# Fitting a minibinder to a bleomycin resistance family protein

The target was a bleomycin resistance family protein from Pseudomonadota, or possibly one domain of it. The site was a surface of beta strands and neighbouring loops, with aromatic side chains set among polar ones.

Target sequence: MGRWYTRPMMFVTDVDAAAAFYVDRLGFAEAWMFRDDAGRKFVSQVDRDDSEIILSGQWPDKVGKGMLFIELTAPDWQALPAALEARDVAFRWGWWGYRTLIVADPDGNELYFPDPEDPGGGPA

Starting binder, 64 residues: SNTTIEPKPEAKDSLLAHVRFEIQVASADMLKGILSGLEAIAGGDPDYMEVIREVEARIRELEQ

Structure prediction before any mutation:
């Protein structure tokens, strides 16, 4: 039983827009956020199950360079393409030892969803 | 009170841990916004009040 716990940071230009994408398009929930003195949201945490992601607008030179693997159960993975299509979320297929569904957020950060039952042969 | 939603215990810990990180890196304008947000939800909770004092001290330091 591991005791390590991670909350990765993903770097974005507009935290309001990014948080709305994760919440409205990918089914996360915003756990907390902060605004600066001018009222601009500059950091937000969005959660779904054990996936807790900090969206930060404080690091312009890191924008869009994030990459995160999200492991799903087989039923959830099998349902994912239809759920994304229903919400008008573009995705692509990749092969990285496993068949992988890949979603880019509005800033180009990538979420990789490997097939939990991958036969190991790449795209059929 | 009209408050019907409270942060989960996990959210409180992650929120306060992140605020302590922001004390190290955020601008005074960001910290003032953080301070306002913390004051709105603290409700006298000593863990929030401790971090509020740290944020206030950092703001004073930055504005000297």
């Amino acid at each position: 039983m591991g005791r390590w716990y991670t909350r990765p940071m993903m770097f974005v230009t507009d935290v309001d827009a990014a948080a709305a994408f994760y919440v409205d398009r990918l089914g996360f929930a915003e756990a907390w956020m902060f605004r600066d003195d001018a009222g601009r949201k500059f950091v937000s945490q969005v959660d779904r199950d054990d996936s807790e992601i900090i969206l930060s607008g404080q690091w312009p030179d890191k924008v869009g360079k994030g990459m995160l693997f999200i492991e799903l159960t087989a039923p959830d993975w099998q349902a994912l393409p239809a759920a994304l299509e229903a919400r008008d979320v573009a995705f692509r297929w990749g092969w990285w030892g496993y068949r992988t569904l890949i979603v880019a957020d509005p800033d180009g950060n990538e979420l990789y969803f490997p097939d939990p039952e991958d036969p190991g042969g790449g795209p059929a | 009170s009209n408050t019907t939603i409270e942060p989960k215990p996990e959210a409180k810990d992650s929120l306060l841990a992140h605020v302590r990180f922001e004390i190290q890196v955020a601008s005074a304008d960001m910290l003032k916004g953080i301070l306002s947000g913390l004051e709105a939800i603290a409700g006298g909770d000593p863990d929030y009040m401790e971090v509020i004092r740290e944020v206030e001290a950092r703001i004073r330091e930055l504005e000297q």

All the structures and outcomes here were computed, and none was measured.

In the starting model, the binder's first helix laid Leu15, His18 and Val19 across a patch that included the target's Trp32 and Phe34. Its second helix reached the target's Phe34, Asp37 and Phe42. This design was the first lead, and each mutant was made from the current lead and compared with it.

## 1. Binder positions 11, 18 and 21

With phenylalanine in place of Ala11, tryptophan in place of His18 and valine in place of Phe21, the mutant was predicted to bind far less tightly than the current lead. It had no reliable pose. Ala11 and Phe21 had only grazed the target, whereas His18 had nestled against the target's Trp32, Val43 and Ile54. An indole may have been too large there, though the three mutations could not be separated.

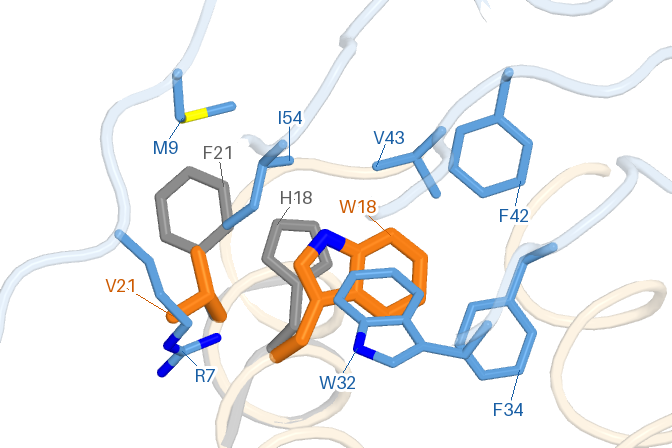
Tryptophan in place of His18 and valine in place of Phe21, overlaid on the earlier pose near the target's Trp32, Val43 and Ile54, with old side chains gray, new ones orange and target residues blue. The close-ups each come from a single predicted structure, whose polar contacts are dashed; the description keeps to bonds found in a majority of the models.

## 2. Binder positions 7, 22 and 36

The mutant with valine in place of Pro7, lysine in place of Glu22 and glutamine in place of Ser36 probably bound better, by the prediction. Val7 packed against the target's Trp32, where proline had made no lasting contact. Lys22 kept the hydrogen bond to the target's Gln58, and position 36 stayed out of the interface.

The binder shifted, so that its Asn2 hydrogen-bonded to the target's Asp37 and its Thr3 met the target's Phe34 and Phe42. Its Ser14 and Asp29 gave up backbone hydrogen bonds, and its Val19 left the target's Phe34. Valine suits a strand better than proline, which may have helped seat the N-terminal segment. All three mutations were carried forward.

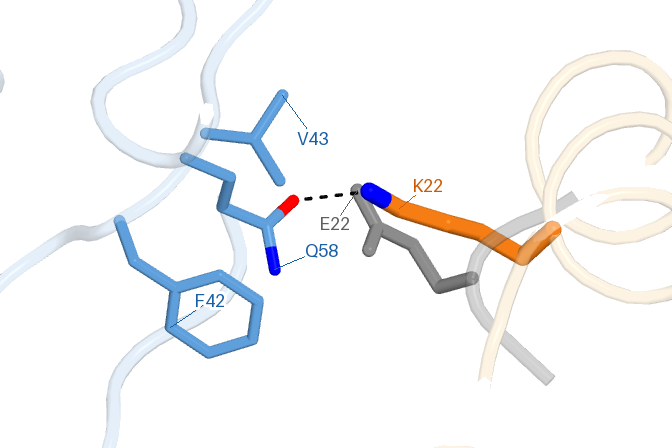
Lysine in place of Glu22, with the target's Phe42, Val43 and Gln58.

## 3. Binder positions 6 and 11

Methionine in place of Glu6 and glutamate in place of Ala11 produced much looser predicted binding. The model could not place this binder with confidence. In the current lead, Glu6 paired its backbone with the target's Met33 and formed a salt bridge to the target's Arg35, while Ala11 rested on the target's Ala31. Putting a charge into that small nonpolar contact may have been costly.

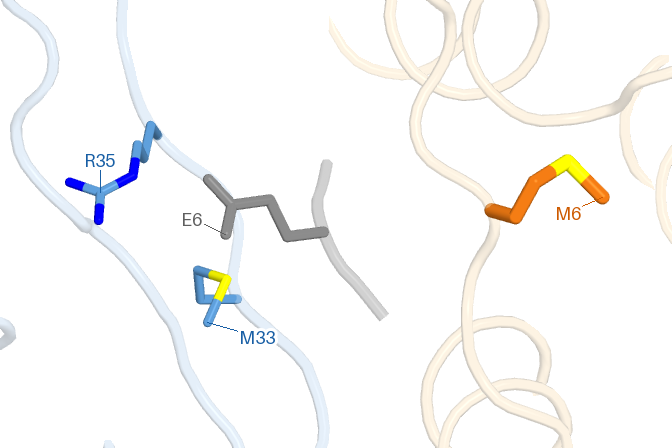
Methionine in place of Glu6, overlaid on the earlier pose beside the target's Met33 and Arg35.

## 4. Binder positions 2 and 22

Given lysine in place of Asn2 and valine in place of Lys22, the binder was expected to hold the target more tightly. Position 2 now bonded to the target's Asp37 backbone to backbone, and a positive charge plausibly suited that acidic loop. Val22 lost the hydrogen bond to the target's Gln58, and the binder's His18 came off the target's Phe34, so the contacts explained the gain only in part. This mutant became the current lead.

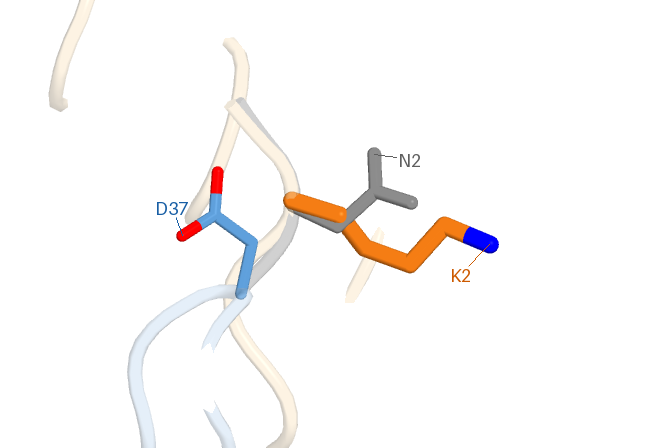
Lysine in place of Asn2, with the target's Asp37.

## 5. Binder positions 5, 8 and 15

The mutant with valine in place of Ile5, arginine in place of Lys8 and proline in place of Leu15 was computed to bind far worse. No dependable pose emerged. Ile5 had touched the target's Phe34, Lys8 had hydrogen-bonded to the target's backbone at Glu30 and Ala31, and Leu15 had covered the target's Trp32 and Phe34. Proline, which disrupts helices, was an obvious suspect but was not tested alone.

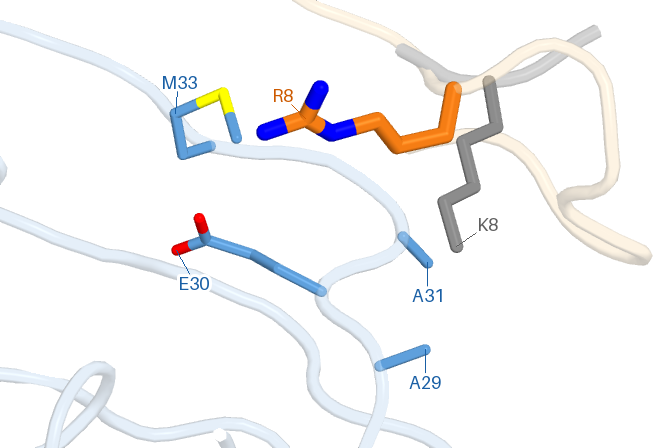
Arginine in place of Lys8, with the target's Glu30, Ala31 and Met33.

## 6. Binder positions 6 and 11

Valine in place of Glu6 and leucine in place of Ala11 gave much weaker modelled binding. Again the binder found no convincing position. Valine could not form glutamate's salt bridge to the target's Arg35, and leucine may have been too bulky for alanine's place against the target's Ala31.

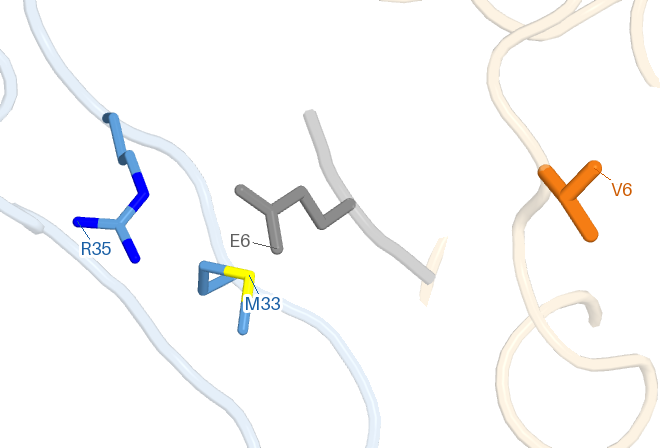
Valine in place of Glu6, overlaid on the earlier pose beside the target's Met33 and Arg35.

## 7. Binder positions 1, 5 and 8

With aspartate in place of Ser1, tryptophan in place of Ile5 and valine in place of Lys8, the predicted grip was far looser. The pose was too uncertain to read. Ser1 had lain against the target's Asp37, which could repel an aspartate. Tryptophan might have crowded the target's Phe34, and valine lacked lysine's reach toward the target's Glu30.

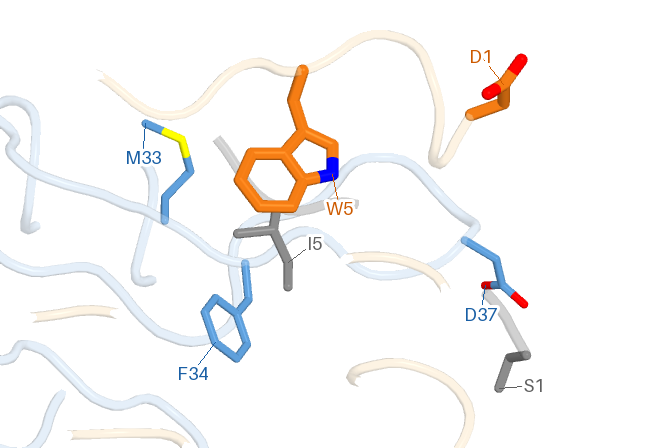
Tryptophan in place of Ile5 and aspartate in place of Ser1, overlaid on the earlier pose near the target's Met33, Phe34 and Asp37.

## 8. Binder positions 7 and 15

The mutant carrying alanine in place of Val7 and histidine in place of Leu15 probably bound much worse, according to the model. Its placement was unresolved. Both original side chains had packed on the target's Trp32, and Leu15 on its Phe34 too. Shrinking one and making the other polar presumably weakened the hydrophobic cover over those rings.

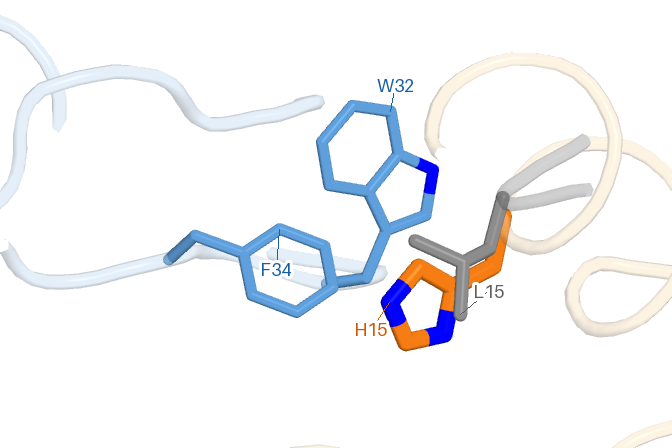
Histidine in place of Leu15, with the target's Trp32 and Phe34.

## 9. Binder positions 6, 17 and 21

Lysine in place of Glu6, serine in place of Ala17 and tyrosine in place of Phe21 produced far looser computed binding. Lys6 still paired with the target's Met33, but put a like charge where the salt bridge to the target's Arg35 had been. Ser17 lost alanine's faint contact with the target's Arg7, and Tyr21 lost phenylalanine's packing on the target's Met9. The first helix gained contacts elsewhere, but these apparently did not offset the binder's Lys2 leaving the target's Asp37 and its Thr3 leaving the target's Phe34 and Phe42.

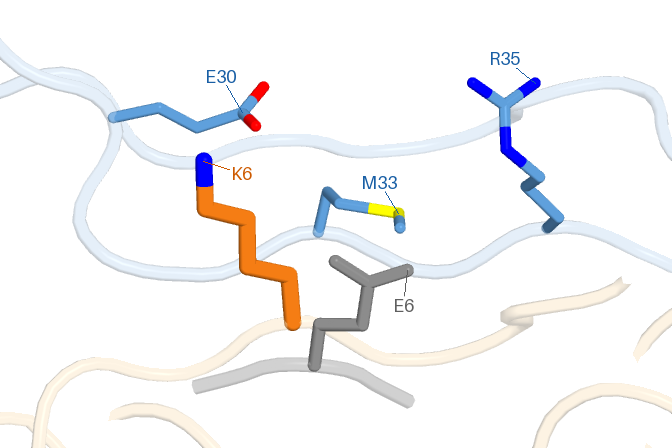
Lysine in place of Glu6, with the target's Glu30, Met33 and Arg35.

## 10. Binder positions 14 and 15

With lysine in place of Ser14 and tyrosine in place of Leu15, the binder was expected to bind much less tightly. No trustworthy complex formed in the model. Ser14 had sat against the target's Arg7 and hydrogen-bonded to its Trp32 and Gln45, an unlikely home for a long cation. Tyrosine may also have overfilled leucine's space on the target's Trp32 and Phe34.

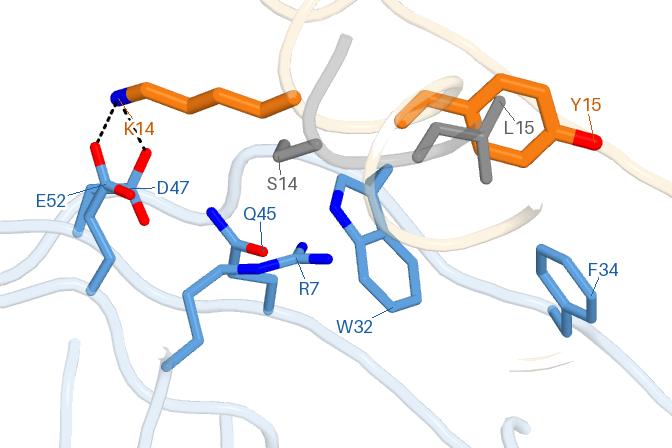
Lysine in place of Ser14 and tyrosine in place of Leu15, with the target's Arg7, Trp32, Phe34 and Gln45.

## 11. Binder positions 15 and 30

The mutant with isoleucine in place of Leu15 and histidine in place of Met30 was predicted to bind far worse. Ile15 still touched the target's Trp32 and Phe34, and His30 met the target's Asp36 and Phe42, where methionine had only brushed its Gln58. However, the binder moved. Its Ile5 and His18 picked up contacts while its Lys2 and Thr3 lost their hold, which may have mattered more.

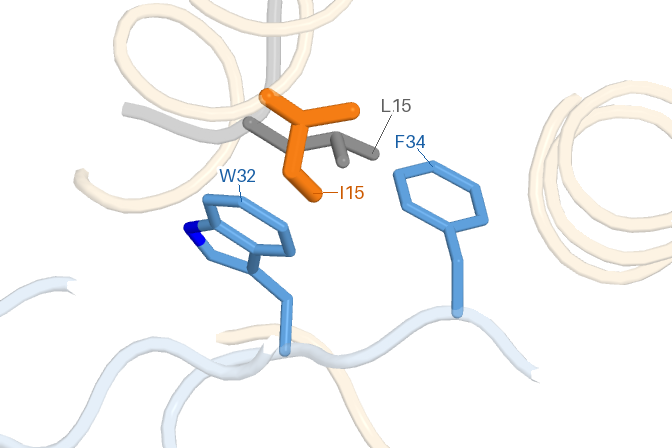
Isoleucine in place of Leu15, with the target's Trp32 and Phe34.

## 12. Binder positions 22 and 26

Methionine in place of Val22 and serine in place of Ala26 produced tighter predicted binding. Met22 reached the target's Phe34, where valine had made no steady contact, probably because it is longer and more flexible. Position 26 stayed clear of the target. The binder's His18, Val19 and Met30 also settled onto the target's Val43, Phe34 and Phe42, respectively. Both mutations passed into the current lead.

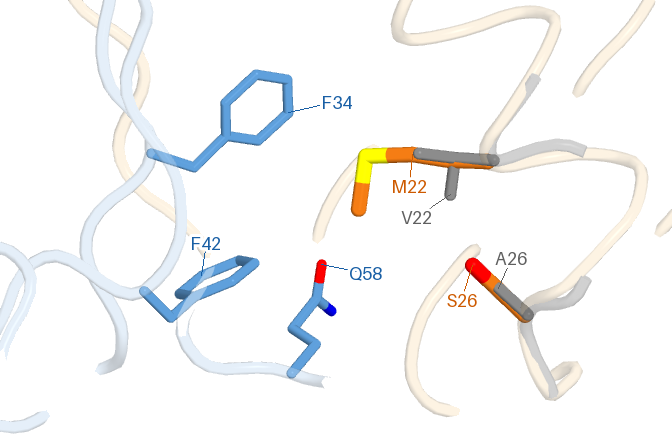
Methionine in place of Val22 and serine in place of Ala26, with the target's Phe34, Phe42 and Gln58.

## 13. Binder positions 14 and 19

Given glycine in place of Ser14 and histidine in place of Val19, the binder's modelled hold was far weaker. It could not be positioned reliably. Glycine removed the hydroxyl suited to bonding with the target's Trp32 and Gln45, and may have loosened the helix. Histidine replaced a small hydrophobic contact on the target's Phe34 with a polar ring.

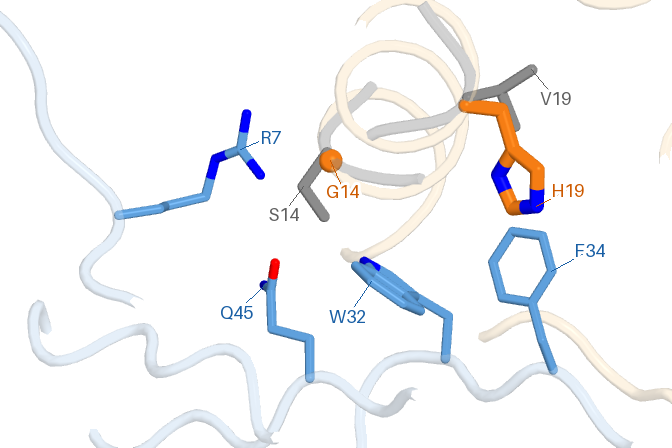
Glycine in place of Ser14 and histidine in place of Val19, overlaid on the earlier pose near the target's Trp32, Phe34 and Gln45.

## 14. Binder positions 4, 5 and 6

The mutant with aspartate in place of Thr4, valine in place of Ile5 and serine in place of Glu6 was computed to bind much worse. The binder shifted until all three residues merely skimmed the target. Backbone bonds to the target's Met33 and Arg35 vanished, along with the salt bridge and the contacts of the binder's Lys2 and Thr3, although its His18 and Met22 found new packing. Aspartate and serine are poorer strand formers than the residues they replaced, which may have undone the pairing.

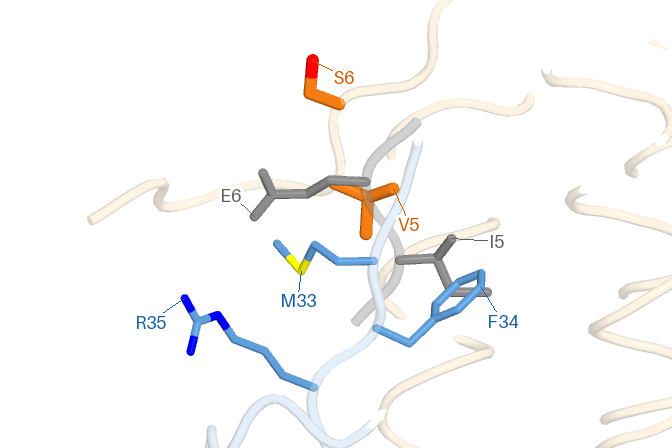
Serine in place of Glu6 and valine in place of Ile5, with the target's Met33, Phe34 and Arg35.

## 15. Binder positions 3 and 6

Isoleucine in place of Thr3 and leucine in place of Glu6 produced roughly equivalent predicted binding. Ile3, branched like threonine, kept the packing on the target's Phe34 and Phe42. Leu6 lost the salt bridge but still paired with and packed on the target's Met33. The bridge therefore seemed dispensable, at least alongside Ile3, which cast more suspicion on the earlier Ala11 mutations. The current lead was retained.

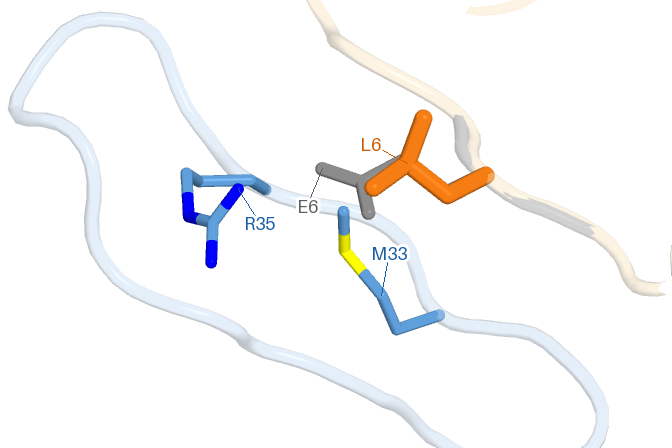
Leucine in place of Glu6, with the target's Met33 and Arg35.

## 16. Binder positions 1 and 22

With alanine in place of Ser1 and tyrosine in place of Met22, the mutant was expected to bind about as tightly as the current lead. Ala1 still touched the target's Asp37, but without serine's hydrogen bond. Tyr22 kept the target's Phe34, added its Val43 and Gln58, and hydrogen-bonded to the latter, while the binder's Met30 left the target's Phe42. Gains and losses perhaps cancelled, and neither mutation was kept.

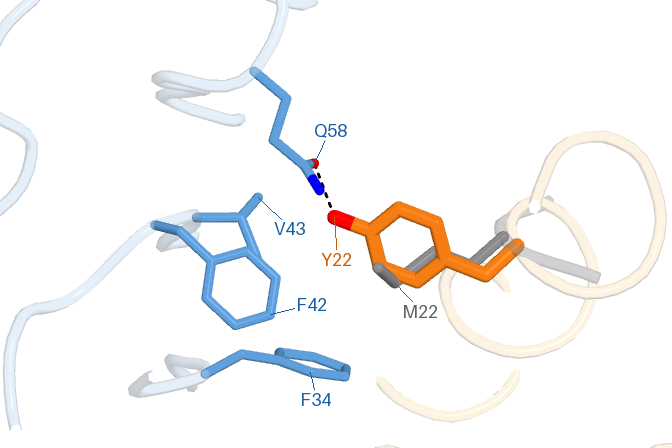
Tyrosine in place of Met22, with the target's Phe34, Val43 and Gln58.

## 17. Binder positions 2 and 4

The mutant with arginine in place of Lys2 and asparagine in place of Thr4 probably bound far worse, by the prediction. Arg2 still hydrogen-bonded to the target's Asp37 backbone, but brought its charge close to the target's Arg35. Asn4 kept the backbone bond to that arginine and also packed against it. Repulsion or crowding there may explain why the binder's Glu6 lost its salt bridge and its Thr3 left the target's Phe34 and Phe42.

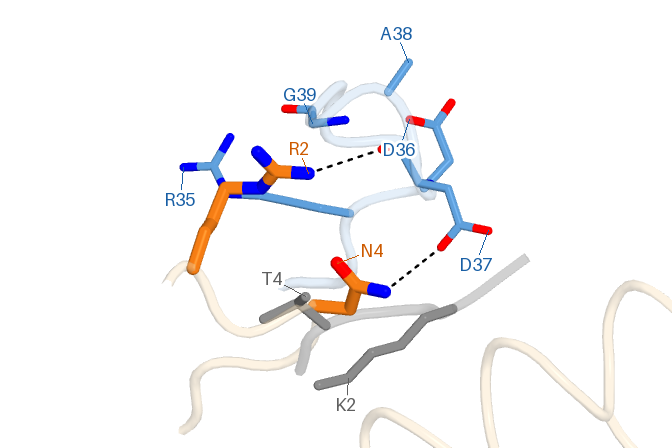
Asparagine in place of Thr4 and arginine in place of Lys2, with the target's Arg35, Asp36 and Asp37.

## The best design and what the target wants

Mutant 12 was the best design, with a confidently modelled interface and far better predicted binding than the start. It carried Lys2, Val7, Met22, Ser26 and Gln36, none of which was tested singly.

Final sequence: SKTTIEVKPEAKDSLLAHVRFMIQVSSADMLKGILQGLEAIAGGDPDYMEVIREVEARIRELEQ

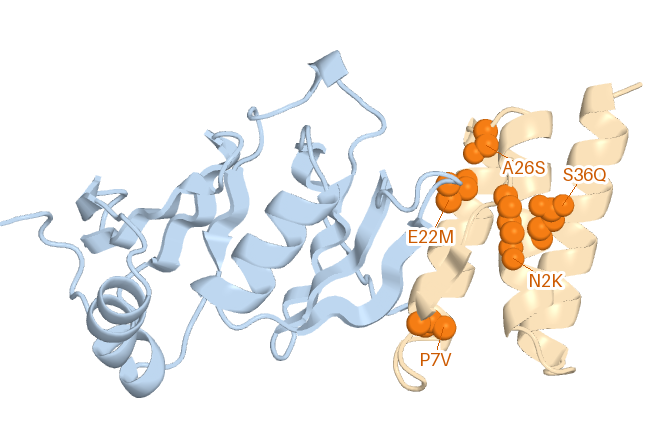
The whole final complex, with the target pale blue, the binder pale orange and the side chains that differ from the start as orange spheres.

The predictions favored a binder that ran its N-terminal segment along the target from Ala31 to Asp37, pairing backbones through binder positions 2, 4, 6 and 8. That segment did best with lysine at position 2, threonine or isoleucine at 3, and the strand formers Thr4, Ile5 and Val7. Position 6 accepted glutamate, or leucine together with Ile3.

They also favored moderately sized hydrophobic side chains over the target's Trp32 and Phe34, supplied by the binder's Ile5, Val7, Leu15, Val19 and Ile34, with methionine or tyrosine at position 22. Around that core, the best models kept the binder's small Ala11, its hydrogen-bonding Ser14, and its His18 and Phe21 against nonpolar target surface.

Judged from combined mutations, the things to avoid were positive charge close to the target's Arg35, bulk or charge at binder positions 11 and 14, and replacing the binder's Leu15, even with isoleucine. Above all, the predictions disfavored pulling the binder's N-terminus away: every much weaker mutant with a readable pose had lost the packing of binder position 3 on the target's Phe34 and Phe42.